Interviewer: The target is a DUF211 domain-containing protein from Ignicoccus.

Target sequence: MGKIKRLLLDTLKPLKGLSIIDIAKEIVDMEGLGRVTIKVDEMDVETVTLSIIVEGDDIDFEKLKAALEERGVVIHSIDEVTAEKE

Starting nanobody: QVQLQESGGGLVQAGSSLRLACAATGSTSSIKSIGWYRQAPGKQRGMVAIIYSNGRTYYADSVKGRFTISRDNAKNTVYLQMNSLKPEDTATYYCHASVRDSSSPNNDKIFYWGQGTQVTVSS

The structures and binding effects discussed here, however plausible, are computed rather than measured.

What does Y52I+R100H do to the nanobody?

Designer: It is predicted to impair binding. In the starting design, our template, binder Tyr52 rests against target His76, while binder Arg100 touches target Leu8, hydrogen-bonds to Ser51 and forms a salt bridge with Asp79. The variant has no reliable pose. Histidine, shorter and mostly neutral, probably cannot keep that bridge, but either mutation could be responsible.

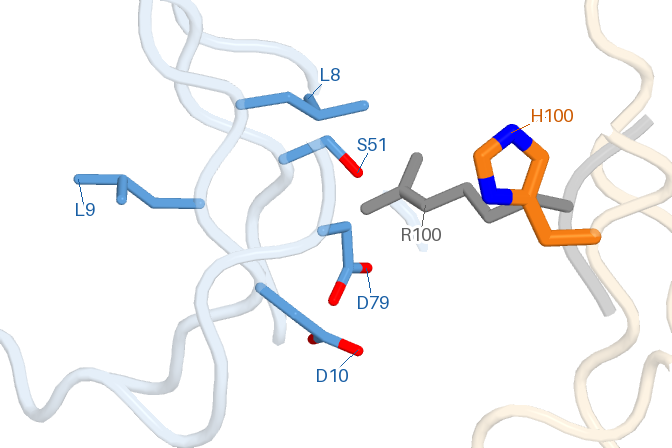
R100H overlaid on the earlier pose near target Leu8, Ser51 and Asp79, with the old side chain gray, the new orange and target residues blue. These views use one predicted model apiece and draw its polar contacts as dashes; a bond that most other predictions lack is treated as absent in the text.

Interviewer: What about Y58N+R100L?

Designer: Predicted affinity decreases sharply. Binder Tyr58 normally lies against target Leu12 and His76. Asparagine lacks its ring, and leucine lacks arginine's charge, though the model cannot place this variant with confidence.

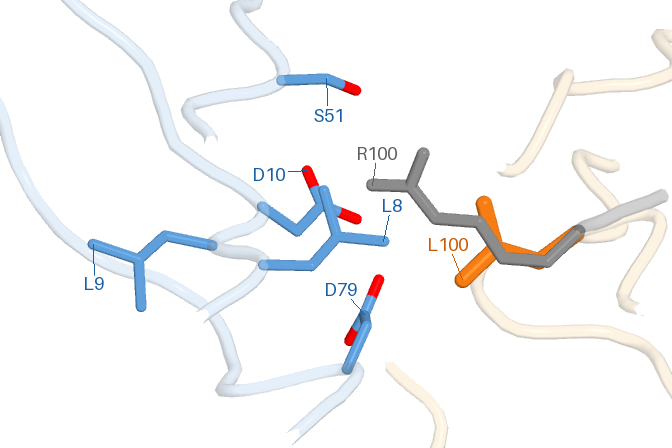
R100L overlaid on the earlier pose near target Leu8, Ser51 and Asp79.

Interviewer: And R56H+R100V?

Designer: This is predicted to impair binding greatly. The template's Arg56 hydrogen-bonds to the backbone of target Ile75 and touches His76. The new contacts are again uncertain. All three variants lose binder Arg100, which suggests it matters, although none isolates it.

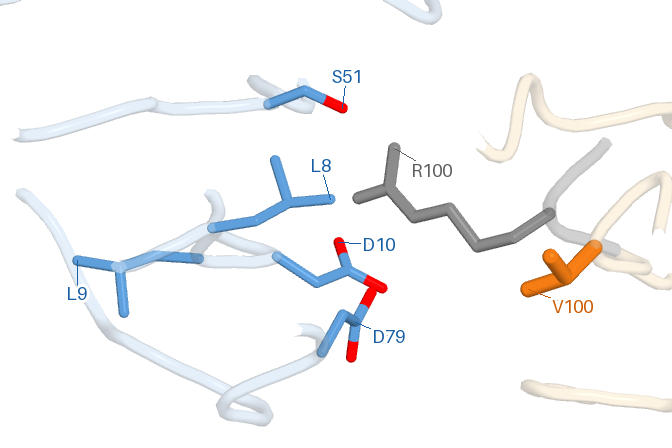
R100V near target Leu8, Ser51 and Asp79.

Interviewer: How does Y58L+K109H fare?

Designer: There is a large decrease in predicted affinity. Binder Lys109 forms salt bridges with target Asp10 and Asp41, an acidic patch that histidine probably suits poorly. The binder's Tyr58 ring goes too, and no dependable pose emerges.

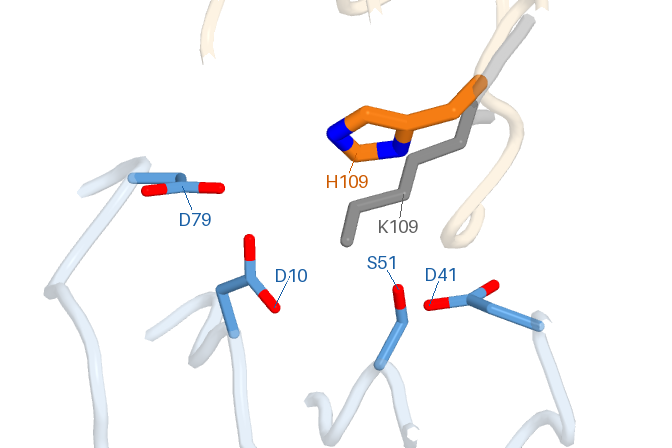
K109H overlaid on the earlier pose near target Asp10 and Asp41.

Interviewer: What happens with N54Y+K109Y+F111N?

Designer: Predicted affinity decreases steeply. Besides its lysine, the binder gives up Asn54, which hydrogen-bonds to the backbone of target His76, and Phe111, which covers target Asp41 and Glu42. Where the replacements sit is unresolved.

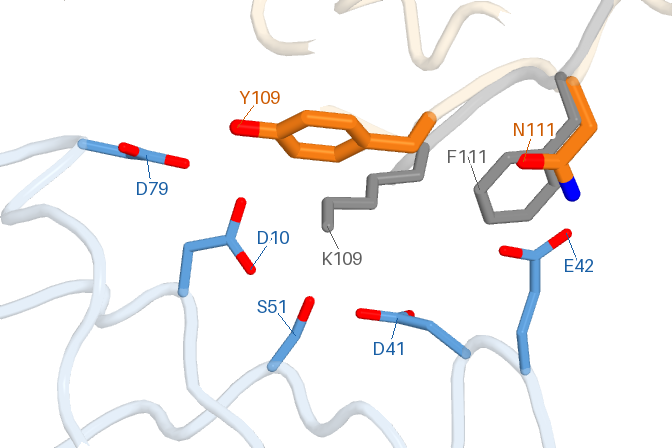
K109Y+F111N overlaid on the earlier pose near target Asp10, Asp41 and Glu42.

Interviewer: And Y52G+R56S?

Designer: It is predicted to improve binding greatly and becomes the template. Binder Gly52 only grazes target His76, but binder Ser56 keeps the bond to target Ile75's backbone and adds one to His76. Binder Ser33 and Ile50 now meet that histidine too, and binder Met47 reaches target Thr47. Smaller side chains may let the surfaces settle closer. The gain comes despite losing the binder's Lys32 salt bridge and hydrogen bonds from its Tyr37 and Asn106.

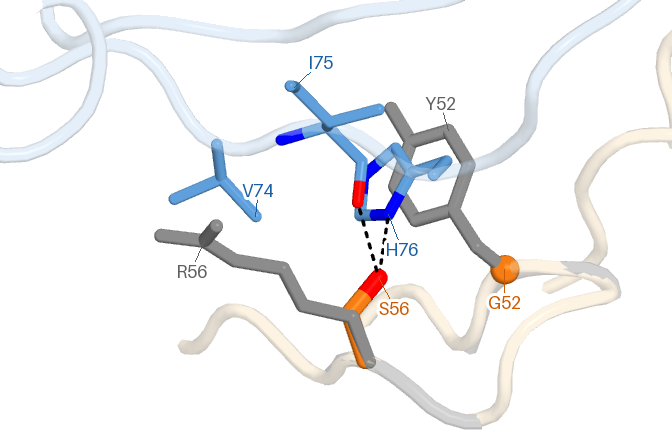
Y52G+R56S near target Val74, Ile75 and His76, with the old binder overlaid on the new pose.

Interviewer: From that template, what does S53F+Y58F+K109V do?

Designer: Predicted affinity decreases greatly, and the nanobody binds in a different pose. Its Phe53 lies against target Phe61 and Ile75 through Ile78, while its Phe58 keeps target Pro14 but leaves Leu12, Thr47 and Val74. Binder Val109 touches target Glu42 and Thr49 but cannot form salt bridges. The new packing apparently does not compensate.

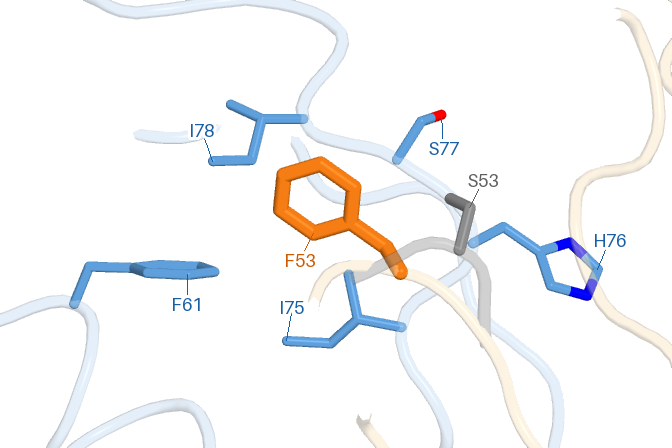
S53F near target Phe61 and Ile75 through Ile78, with the old binder overlaid on the new pose.

Interviewer: What about S53K+S56W+Y58Q?

Designer: These mutations are predicted to impair binding severely. Binder Ser53 shares a backbone hydrogen bond with target His76, whereas lysine finds no lasting partner. In an altered pose, binder Trp56 and Gln58 lie by target Lys65 and Ile75, and the tyrosine's packing is gone.

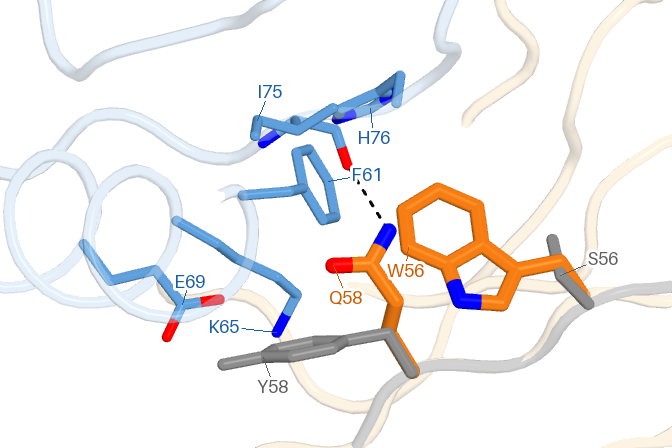
S56W+Y58Q near target Phe61, Lys65 and Ile75, with the old binder overlaid on the new pose.

Interviewer: And I34T+N54Q?

Designer: Predicted affinity decreases markedly. Binder Asn54 hydrogen-bonds to the backbone of target Ile75 and His76, while the longer glutamine merely brushes His76 through Ile78. Binder position 34 has no stable target contact either way, though threonine might disturb the nanobody's own packing.

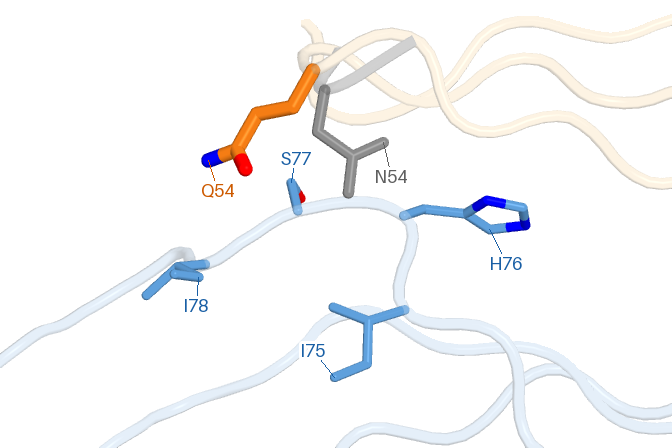
N54Q near target Ile75 through Ile78.

Interviewer: How does Y58H+N107R compare?

Designer: It is predicted to impair binding substantially. Binder Arg107 turns a hydrogen bond with target Glu80 into a salt bridge, but binder His58 retains only target Leu12, losing Pro14, Thr47 and Val74. Losing that largely nonpolar contact may outweigh the new charge pair.

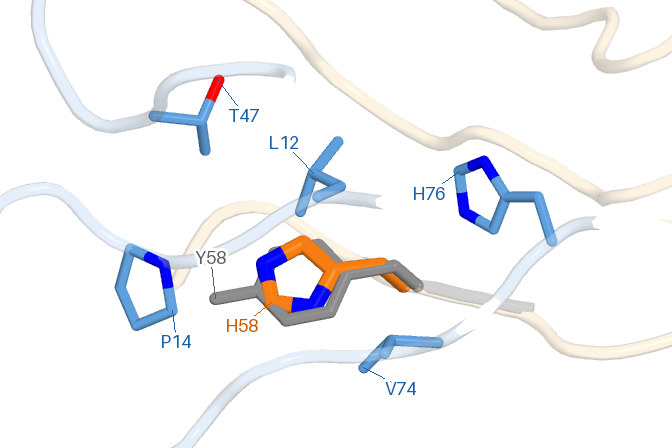
Y58H near target Leu12, Pro14, Thr47 and Val74.

Interviewer: What does S53L+K109L give?

Designer: A large decrease in predicted affinity, with a different pose. Binder Leu53's backbone bond moves from target His76 to Ile75. Binder Leu109 sits on target Thr49 and His76, leaving the acidic pair without its lysine.

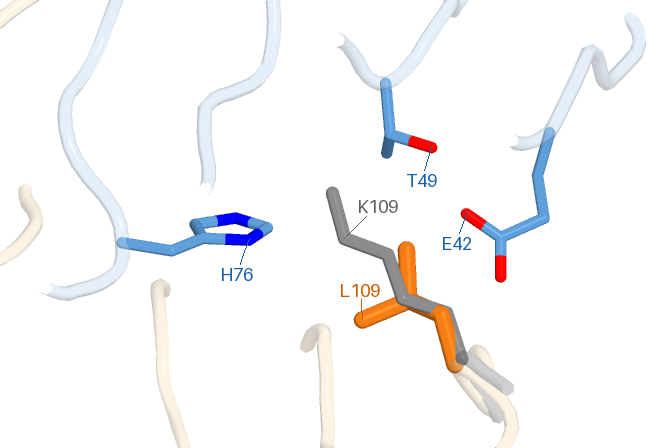
K109L near target Glu42, Thr49 and His76, with the old binder overlaid on the new pose.

Interviewer: And N107Q+D108E+F111Q?

Designer: Together they are predicted to impair binding greatly. Binder Gln107 preserves the contacts with target Leu8 and Glu80. However, binder Glu108 loses the salt bridge to target Lys39 despite keeping its charge, so length may matter. Binder Gln111 holds target Glu42 but loses Asp41.

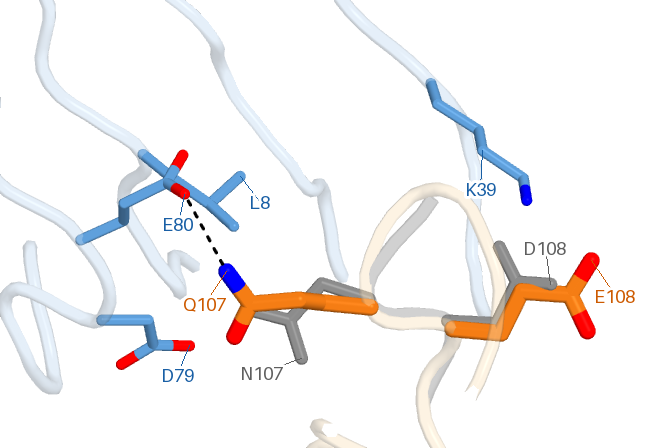
N107Q+D108E near target Leu8, Lys39 and Glu80.

Interviewer: What about S53R+D108G?

Designer: Predicted affinity decreases sharply. Binder Arg53 keeps the backbone bond to target His76, but binder Gly108 has no charge to pair with target Lys39. Binder Asn54 also loses a hydrogen bond, so the missing bridge may be only part of the cause.

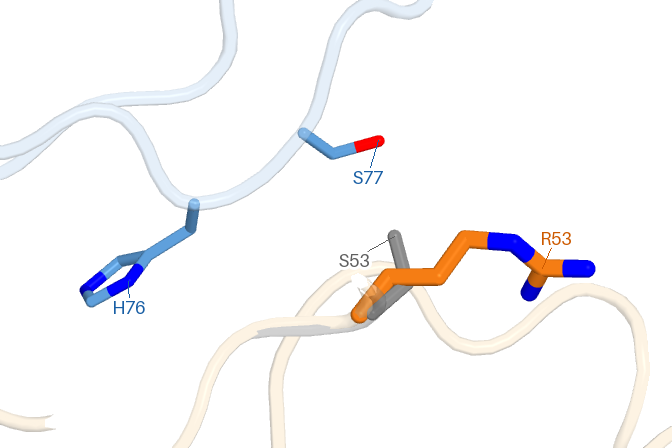
S53R near target His76 and Ser77.

Interviewer: How does S53L+Y58I fare?

Designer: This pair is predicted to impair binding strongly. Binder Leu53 loses the backbone bond to target His76. Binder Ile58 touches target Leu12, Val74 and His76, but misses Pro14 and Thr47, which the longer tyrosine reaches.

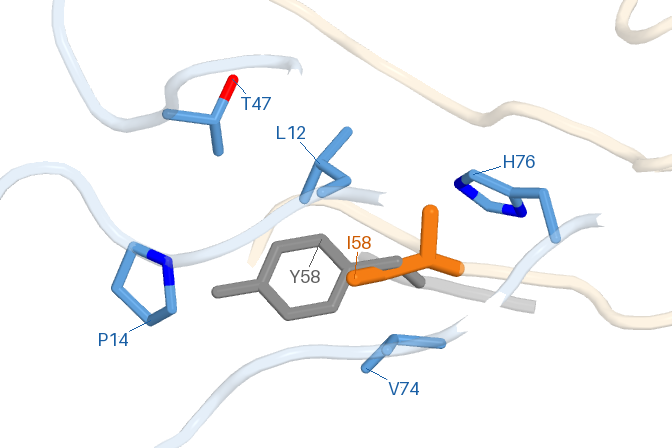
Y58I near target Leu12, Pro14, Thr47, Val74 and His76.

Interviewer: And S56D+Y58D+S98A?

Designer: Predicted affinity decreases greatly. Binder Asp56 gives up serine's hydrogen bonds and sits near target Glu69, where repulsion is likely. Binder Asp58 keeps only target Leu12, and binder Ala98 loses a faint contact with target Asp10.

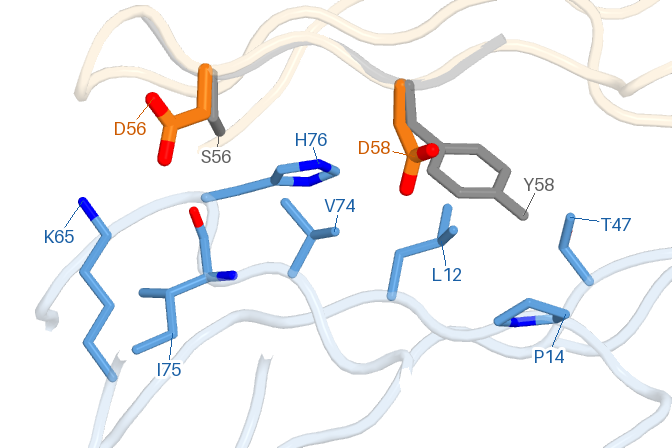
S56D+Y58D near target Leu12, Lys65, Ile75 and His76.

Interviewer: What happens with R100G+F111T?

Designer: It is predicted to impair binding severely, and no trustworthy pose results. Glycine removes the side chain that engages target Leu8, Ser51 and Asp79, while threonine offers target Asp41 and Glu42 less surface than phenylalanine.

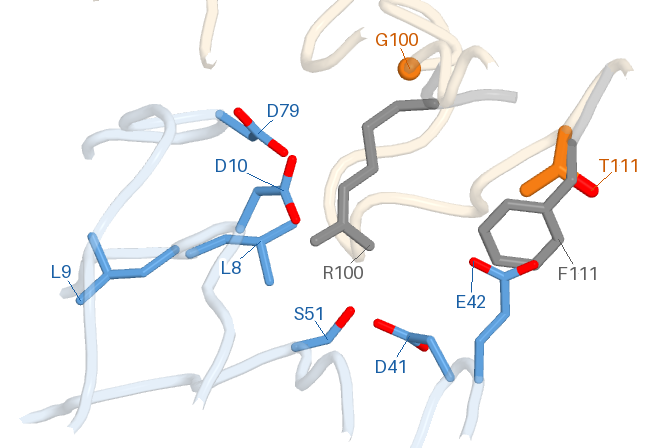
R100G+F111T overlaid on the earlier pose near target Leu8, Asp41, Glu42 and Asp79.

Interviewer: And G52Y+N54Q+V99T?

Designer: Predicted affinity increases, making this the template. The pose shifts, and the restored binder Tyr52 meets target Asp10 and His76. Binder Gln54 hydrogen-bonds to target Ser77 and the backbone of Ile78, replacing asparagine's bonds to Ile75 and His76. Binder Ser53 loses its backbone bond, and position 99 still has no lasting target contact. Since N54Q also appears in an unfavorable trial, its value probably depends on its neighbors.

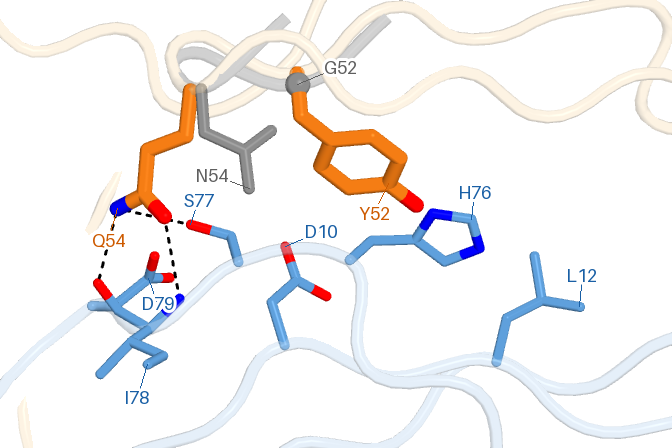
G52Y+N54Q near target Asp10, His76, Ser77 and Ile78, with the old binder overlaid on the new pose.

Interviewer: What about S98T+F111I?

Designer: It is predicted to improve binding and is carried forward. Binder Thr98, like the serine, makes no persistent target contact, and binder Ile111 keeps target Glu42 while losing Asp41. Other contacts disappear too, so the contacts do not explain this gain.

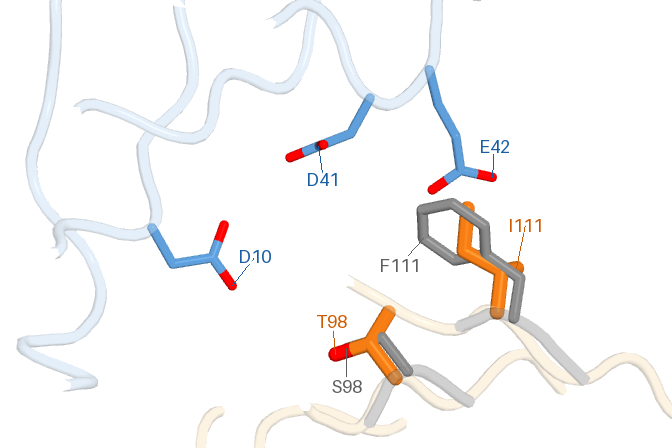
S98T+F111I near target Asp10, Asp41 and Glu42.

Interviewer: Which design is best overall?

Designer: The one carrying N54Q+R56S+S98T+V99T+F111I, with position 52 back to tyrosine. Its predicted affinity is far above the starting design's, and its interface is modelled with confidence.

Final nanobody: QVQLQESGGGLVQAGSSLRLACAATGSTSSIKSIGWYRQAPGKQRGMVAIIYSQGSTYYADSVKGRFTISRDNAKNTVYLQMNSLKPEDTATYYCHATTRDSSSPNNDKIIYWGQGTQVTVSS

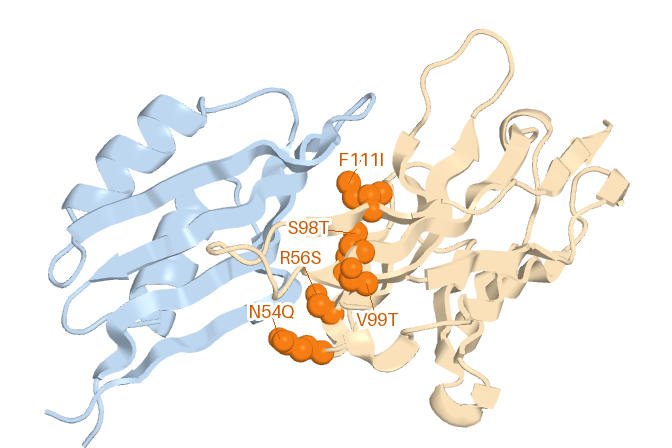
The final complex, with the target pale blue, the binder pale orange and side chains that differ from the start as orange spheres.

Interviewer: What does this target want from a binder?

Designer: Every trial combines mutations, so individual roles are inferred. Across the target's strands, the predictions favor matched charges from the binder's CDR3 loop: Arg100 for target Asp79, Lys109 for target Asp10 and Asp41, and the short Asp108 for target Lys39. Binder His96, Asn106 and Asn107 add hydrogen bonds to target Glu42, Arg6 and Glu80, respectively, and a hydrophobic residue at binder position 111 rests on target Glu42.

In the binder's CDR2 loop, they favor Tyr58 against target Leu12, serine at 53 and a small hydrogen-bonding Ser56 beside target His76. Binder Gln54 suits target Ser77 and Ile78 when accompanied by binder Tyr52 and Thr99.

They disfavor removing those CDR3 charges, replacing binder Tyr58, enlarging position 53, putting a bulky or acidic residue at 56, or making 111 polar.